Nanobody mutations against a polymerase nucleotidyl transferase domain

A leucine on one strand of the target offered a binder both a hydrophobic side chain and a backbone available for hydrogen bonding. It lay among helices, loops and scattered charges on a polymerase nucleotidyl transferase domain-containing protein from Pseudomonadota. Every structure and effect described here was predicted, and none was measured.

The target sequence was: MERAAFLSVRLPPEIRNRIKAAAAARGLSVQDLVGSLVERFLAELDCRSPTLPEMLARLRAQELILRQRGIESLWIVGSAPRGEARPGSSIDLIVEFAPGAPNSLAGLTSLRAALSETVGGSVNLAEWGVLREPARDQVEREAVRVF

The starting nanobody was: EVQLVESGGGLVQAGDSLRLSCTASGRTGSIHAVAWFRQAPGKEREFVSVIRISADSIDYADSVRGRFSISADSAKNTVYLQMNSLKPEDTAVYYCAVTLRFVREGVLSPDDVDHWGQGTQVTVSS

Predicted complex (target, then binder):
């Protein structure tokens, strides 16, 4: 944990008094109780995986930029299209590059990071053109086309 | 296609360190993960470590955890395996390996590998 920082909020007296009483009933300081509530709220936000419609909307909004990076087609596969995504699950993306697009390890690293930022979750990336059976058949059955 | 060249092997004493390099060429943007495997005489290839470049994750075999570390320099298309506190049982041919398809977290098997390097010999004398 980084060094503690100060945060203050003005609350109605009734709410403040109820929080003080709740902390006392639990044997906690107000700081500990409120701190734990904030941490729980943030953990809940982090645990919410983007939904398939949210992922599609976010990725499609970046279509022009992604095409400028040499992406011809982009697909979502894996647990999200099946409705089986769990909190913290990685998001599996299949990419097809335009002919002649640059193809490097540094470019791959940068692209993965950009896609993860865009979609709001951890991303696994694979290229369509190098897939072999049975992975290719699975993608064809399950993939959701982004663009 | 992807081609792999390993280097950095050699003969060392127990307790020494070595750093192996694996340089990739060709369509390196197609790589999902780069791994190291090793094969001791008379044994099957066994997993050592993996860095999943397209997923930003790393795993190690239990036998090397804490002694070996894997890293990548994407600008140089190179993956390194730093091997510290070497033991005679680490003696093997070390192979660089790539996967182009998704692989699950944890230990990889040889069946997960799409391309192999030629290998580099590491010999640790007692």
């Amino acid at each position: 944990m980084e060094r503690a920082a100060f945060l203050s909020v003005r609350l109605p007296p009734e709410i403040r008094n109820r929080i003080k009483a709740a902390a006392a009933a639990r044997g906690l300081s107000v700081q500990d109780l409120v701190g734990s509530l904030v941490e729980r709220f943030l953990a809940e936000l982090d645990c919410r995986s983007p939904t398939l419609p949210e992922m599609l909307a976010r990725l499609r909004a970046q279509e022009l930029i992604l095409r400028q990076r040499g992406i011809e087609s982009l697909w979502i596969v894996g647990s999200a299209p099946r409705g089986e995504a769990r909190p913290g699950s990685s998001i599996d993306l299949i990419v097809e590059f335009a002919p002649g697009a640059p193809n490097s390890l540094a470019g791959l690293t940068s692209l993965r990071a950009a896609l993860s930022e865009t979609v709001g979750g951890s991303v696994n990336l694979a290229e369509w053109g190098v897939l072999r059976e049975p992975a290719r058949d699975q993608v064809e059955r399950e993939a959701v086309r982004v663009f | 296609e992807v081609q792999l060249v390993e280097s950095g092997g050699g003969l060392v004493q127990a307790g020494d360190s070595l750093r192996l390099s694996c340089t990739a060429s060709g369509r390196t943007g197609s790589i999902h993960a780069v791994a190291w495997f090793r094969q001791a005489p008379g044994k099957e290839r066994e997993f050592v470590s993996v860095i999943r470049i397209s997923a930003d994750s790393i795993d190690y075999a239990d036998s090397v955890r804490g002694r070996f570390s894997i890293s990548a320099d994407s600008a140089k298309n190179t993956v390194y395996l730093q091997m510290n506190s070497l033991k005679p049982e680490d003696t093997a041919v070390y192979y660089c390996a790539v996967t182009l398809r998704f692989v699950r977290e944890g230990v990889l098997s040889p069946d997960d590998v799409d391309h192999w390097g030629q290998g580099t010999q590491v010999t640790v004398s007692s």

Residues are numbered sequentially along each chain, without an antibody numbering scheme. The strand leucine was target L125, which paired with the backbone of binder S54 in CDR2. CDR1 lay against target N103, L105 and E127, while CDR3 reached target D92, I94 and V130. Each design was built from and compared with the best one so far, called the reference.

The first design, R27->G in CDR1, was strongly disfavored by the calculation. The arginine had rested against target N103 and formed a salt bridge with E127. Glycine could do neither and probably loosened the loop as well, although the variant could not be placed reliably on the target.

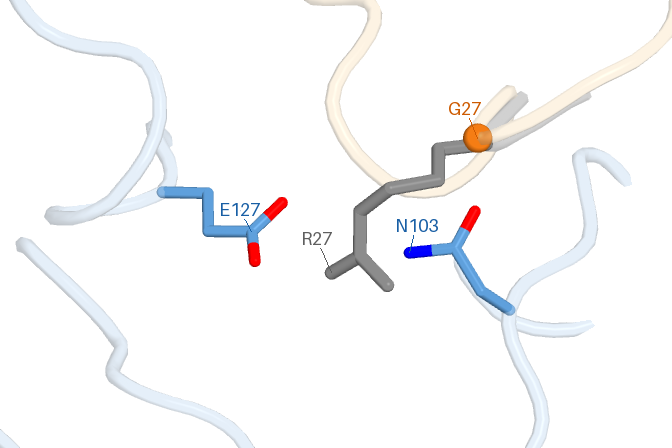
R27->G, laid onto the earlier design's pose beside target N103 and E127, with the old side chain gray, the new one orange and target residues blue. The close-ups each come from a single predicted structure, whose polar contacts are dashed; only those that persist from model to model count as bonds in the text.

In CDR2, A55->G was predicted to weaken binding greatly, and no dependable pose emerged. The alanine had packed against target N124. Removing its methyl group may have cost both that fit and some rigidity next to the backbone pairing with L125.

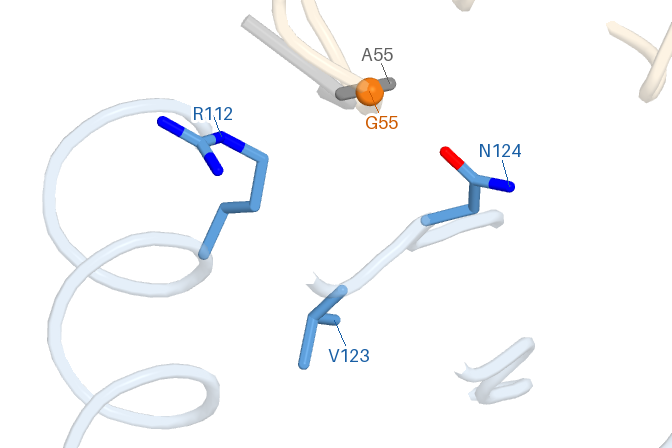
A55->G with target R112, V123 and N124.

The CDR3 mutation F102->L was predicted to destabilize the complex. The phenylalanine had spread across target D92, I94, N124, L125 and A126. Leucine is also hydrophobic, but probably could not cover this patch as a broad, flat ring did. Its own placement remained uncertain.

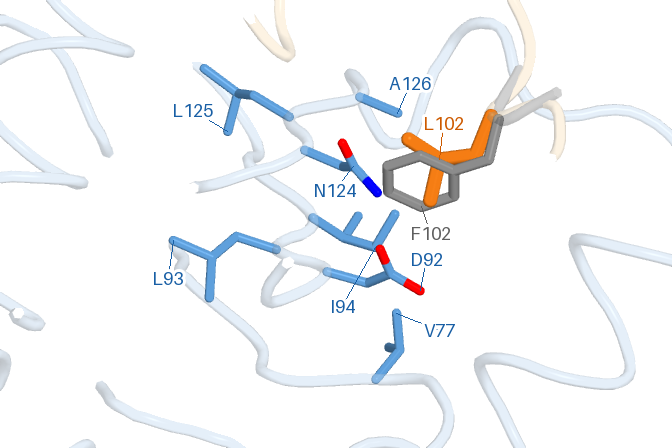
F102->L with target V77, D92, L93, I94 and N124 through A126.

The calculation disfavored R27->K, though less severely than glycine at that position. Lysine kept the positive charge, yet the binding geometry was unresolved. Arginine's planar guanidinium group may have been better able to lie against target N103 while pairing with E127.

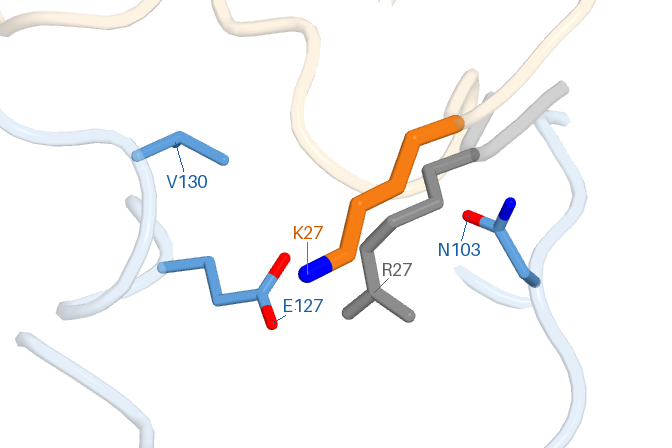
R27->K with target N103, E127 and V130.

S54->L left predicted binding about the same, so the reference was kept. Like serine, leucine touched target L108 and L125 and maintained the backbone pairing, but it lost the additional hydrogen bond to the L125 backbone. Binder H32 gained a hydrogen bond to target N124, while R27 and T28 lost contacts with target N103 and L105. These gains and losses may have canceled.

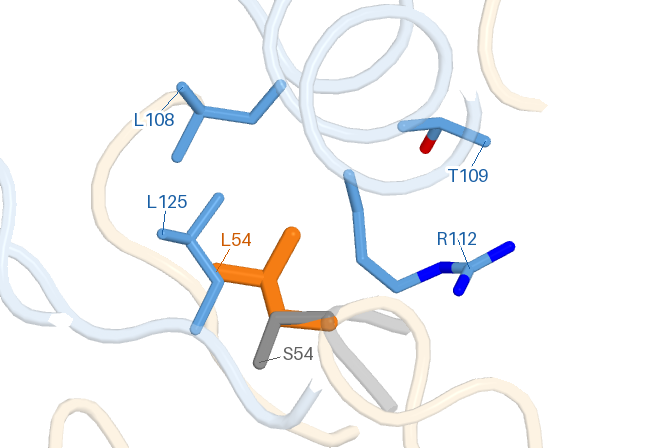
S54->L with target L108, T109, R112 and L125.

With D56->P in CDR2, the calculation predicted weaker binding and gave no trustworthy arrangement of the two proteins. The aspartate had lain against target R112, a natural partner for its negative charge. Proline removed that charge and restricted the backbone, and either effect could have been responsible.

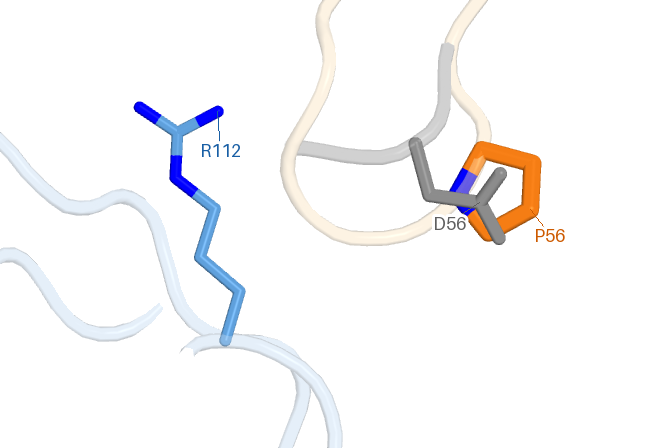
D56->P with target R112.

A55->I was predicted to destabilize the complex severely. Where alanine had fitted against target N124, the branched isoleucine had no well-defined position. Together with the glycine result, this suggested a tight space that suited a methyl group.

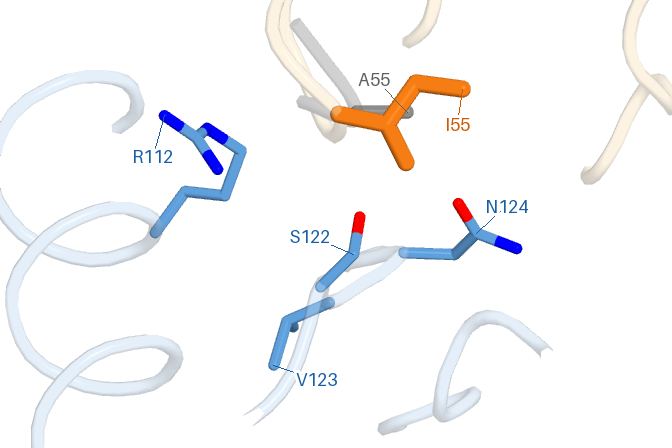
A55->I with target R112, S122, V123 and N124.

The next design combined S54->Y with R101->F in CDR3, and the calculation strongly disfavored it. The serine had paired with target L125, whereas the arginine had only grazed L131. Tyrosine may have crowded the strand, but with simultaneous mutations and no reliable pose, neither could be singled out.

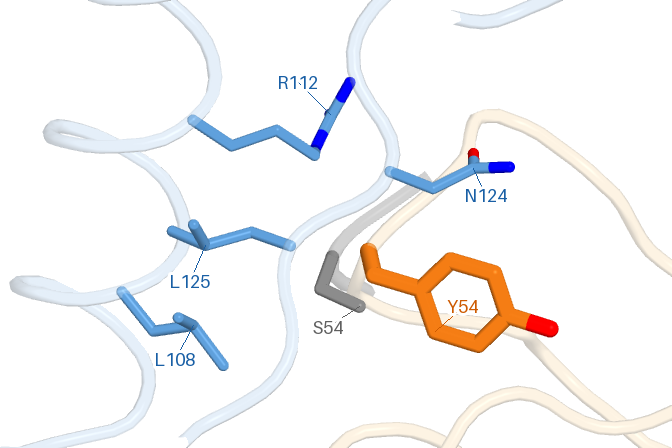
S54->Y with target L108, R112, N124 and L125.

Pairing A33->S in CDR1 with S54->L was predicted to strengthen binding, and this design became the reference. Neither alanine nor serine at 33 made lasting contact with the target, and L54 kept the backbone pairing with target L125. The backbone of binder G26 and the side chain of T28 gained hydrogen bonds to target N103, and H32 gained one to N124. Binder R27, T28 and S30 lost contacts with target N103, L105 and E127, respectively. Because S54->L alone had been neutral, S33 probably contributed, perhaps by altering how CDR1 was supported.

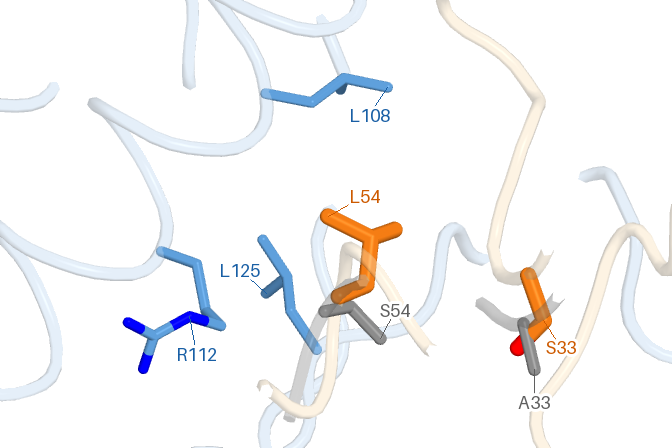
S54->L and A33->S with target L108, R112 and L125.

R101->Q was favored by the calculation and was carried into a new reference. The arginine had placed its positive charge near target R132. Neutral glutamine instead hydrogen-bonded to the backbone of target V130 and R132 and packed against L131 and R132, apparently replacing repulsion with a polar fit. Binder S30 and S74 also recovered hydrogen bonds to target E127 and T109, and F102 reached V77.

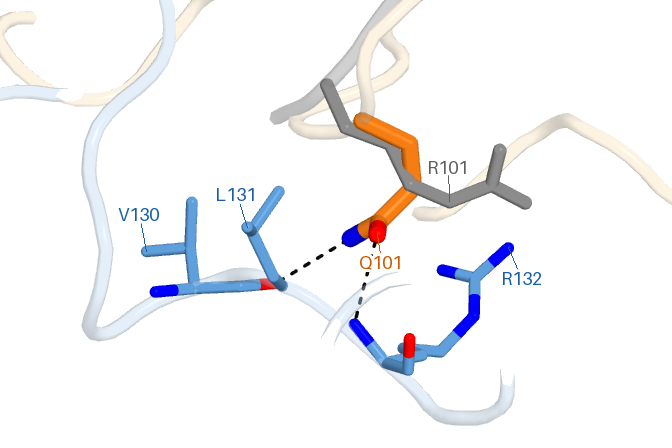
R101->Q with target V130, L131 and R132.

The reversion L54->S was predicted to stabilize the complex, giving a reference that retained S33 and Q101. Serine kept the pairing and packing with target L125 but no longer touched L108, which binder I53 now contacted. Binder S30 added a hydrogen bond to target N103. The smaller residue may have let its neighbors settle more closely in this background, and leucine had evidently not been needed to sustain the earlier gains.

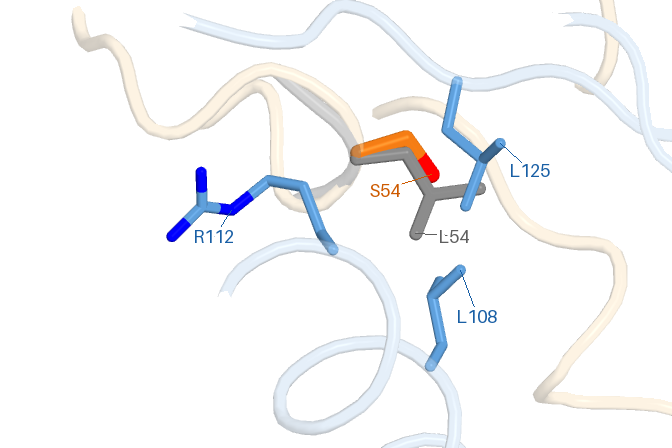
L54->S with target L108, R112 and L125.

Together, G26->R in CDR1 and R104->H in CDR3 were predicted to weaken binding sharply. Glycine had hardly reached target N103, whereas R26 bonded to it through the backbone and formed a salt bridge with E127. Binder R27 lost its own bridge to E127 and its packing against N103, and T28 lost its bond to the L105 backbone, although R27 and S30 found other contacts. At 104, a salt bridge with target D92 gave way to hydrogen bonds with D92 and N124. The new arginine seemed to displace an existing interaction, but the two mutations' effects could not be separated.

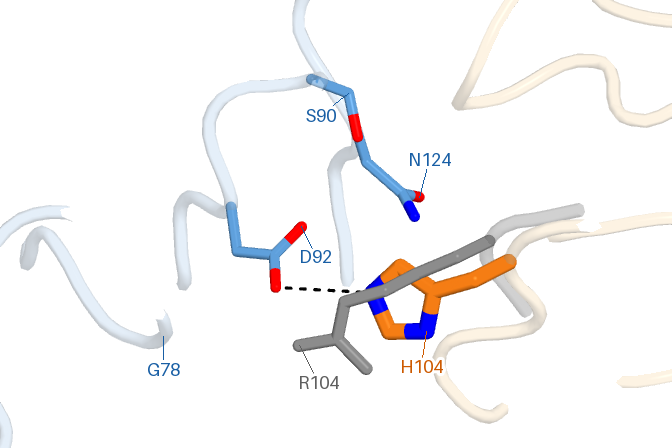
R104->H with target G78, S90, D92 and N124.

The calculation was essentially indifferent to I58->T in CDR2, and the reference stood. Neither side chain engaged the target consistently, which probably explained the tolerance. Binder I53 lost its packing against target L108 at no evident cost.

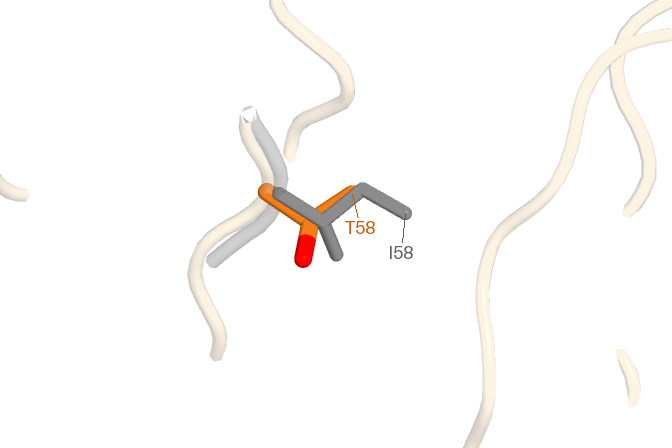
I58->T, with no target residue close enough to be drawn.

V103->G in CDR3 made little difference to predicted stability and was not retained. The valine's backbone had hydrogen-bonded to target N124, while glycine made no persistent contact. Binder R104 also lost its salt bridge with target D92, and F102 gained packing against L125. Either that packing compensated or the lost interactions had contributed little.

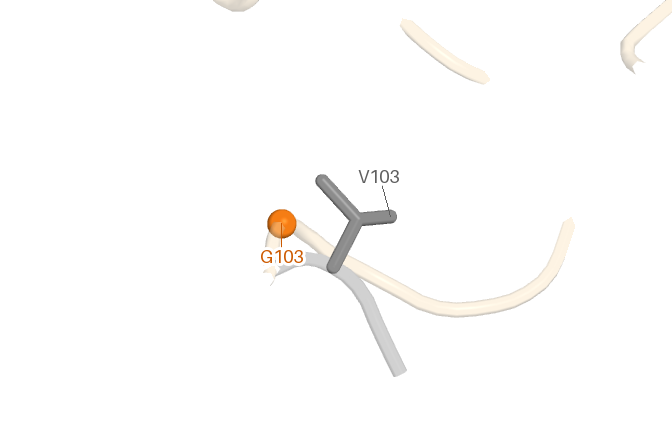
V103->G, with no target residue near enough to appear.

A large loss of predicted affinity followed S54->R. Arginine kept serine's contacts with target L125 and added packing against L108, while binder R27 and T28 lost contacts with target N103 and L105. The same losses had accompanied the neutral S54->L design, so the contacts alone did not explain the result. A long, positive side chain beside hydrophobic L108 and positive R112 was a plausible cause.

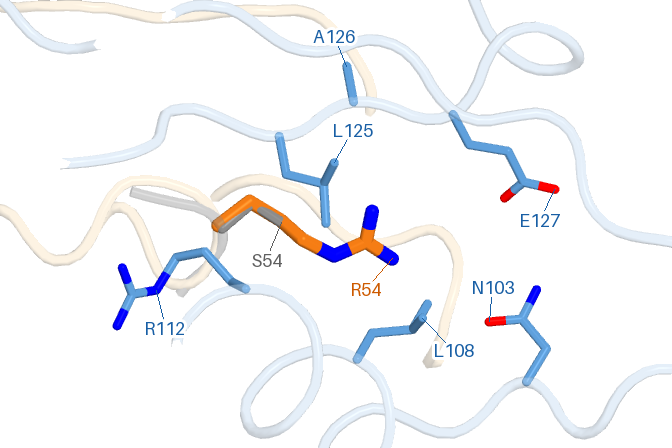
S54->R with target N103, L108, R112, L125, A126 and E127.

The best design overall carried A33->S and R101->Q, with serine restored at 54. It was strongly favored over the starting nanobody, and its interface was modeled with confidence.

Its sequence was: EVQLVESGGGLVQAGDSLRLSCTASGRTGSIHSVAWFRQAPGKEREFVSVIRISADSIDYADSVRGRFSISADSAKNTVYLQMNSLKPEDTAVYYCAVTLQFVREGVLSPDDVDHWGQGTQVTVSS

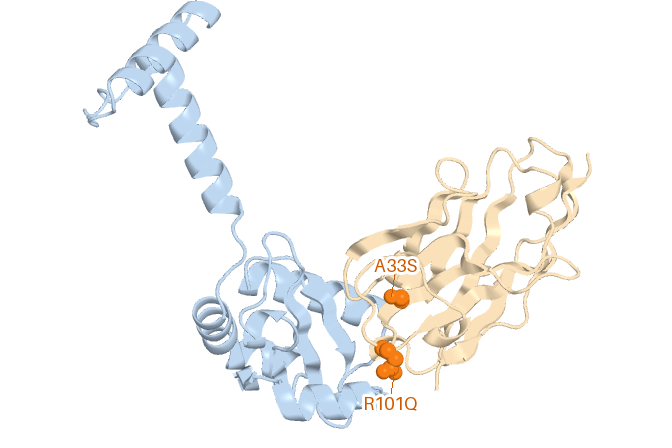
The final complex, with the target pale blue, the binder pale orange and the side chains that differ from the start shown as orange spheres.

The predictions favored a binder with arginine at 27 against target N103 and E127, and phenylalanine at 102 over the patch around target I94 and A126. Along the target strand, they favored serine at 54 pairing with L125 and alanine at 55 against N124, followed by aspartate at 56, which ultimately formed a salt bridge with target R112. Neutral, polar glutamine at 101 suited the target backbone from V130 to R132, and serine at 33 appeared to help indirectly. Binder positions 58 and 103 tolerated the substitutions tried. The changes to avoid were positive charge at 54 or 101, glycine or lysine at 27, shrinking or enlarging 55, proline at 56 and leucine at 102, along with the combinations of S54->Y with R101->F and G26->R with R104->H.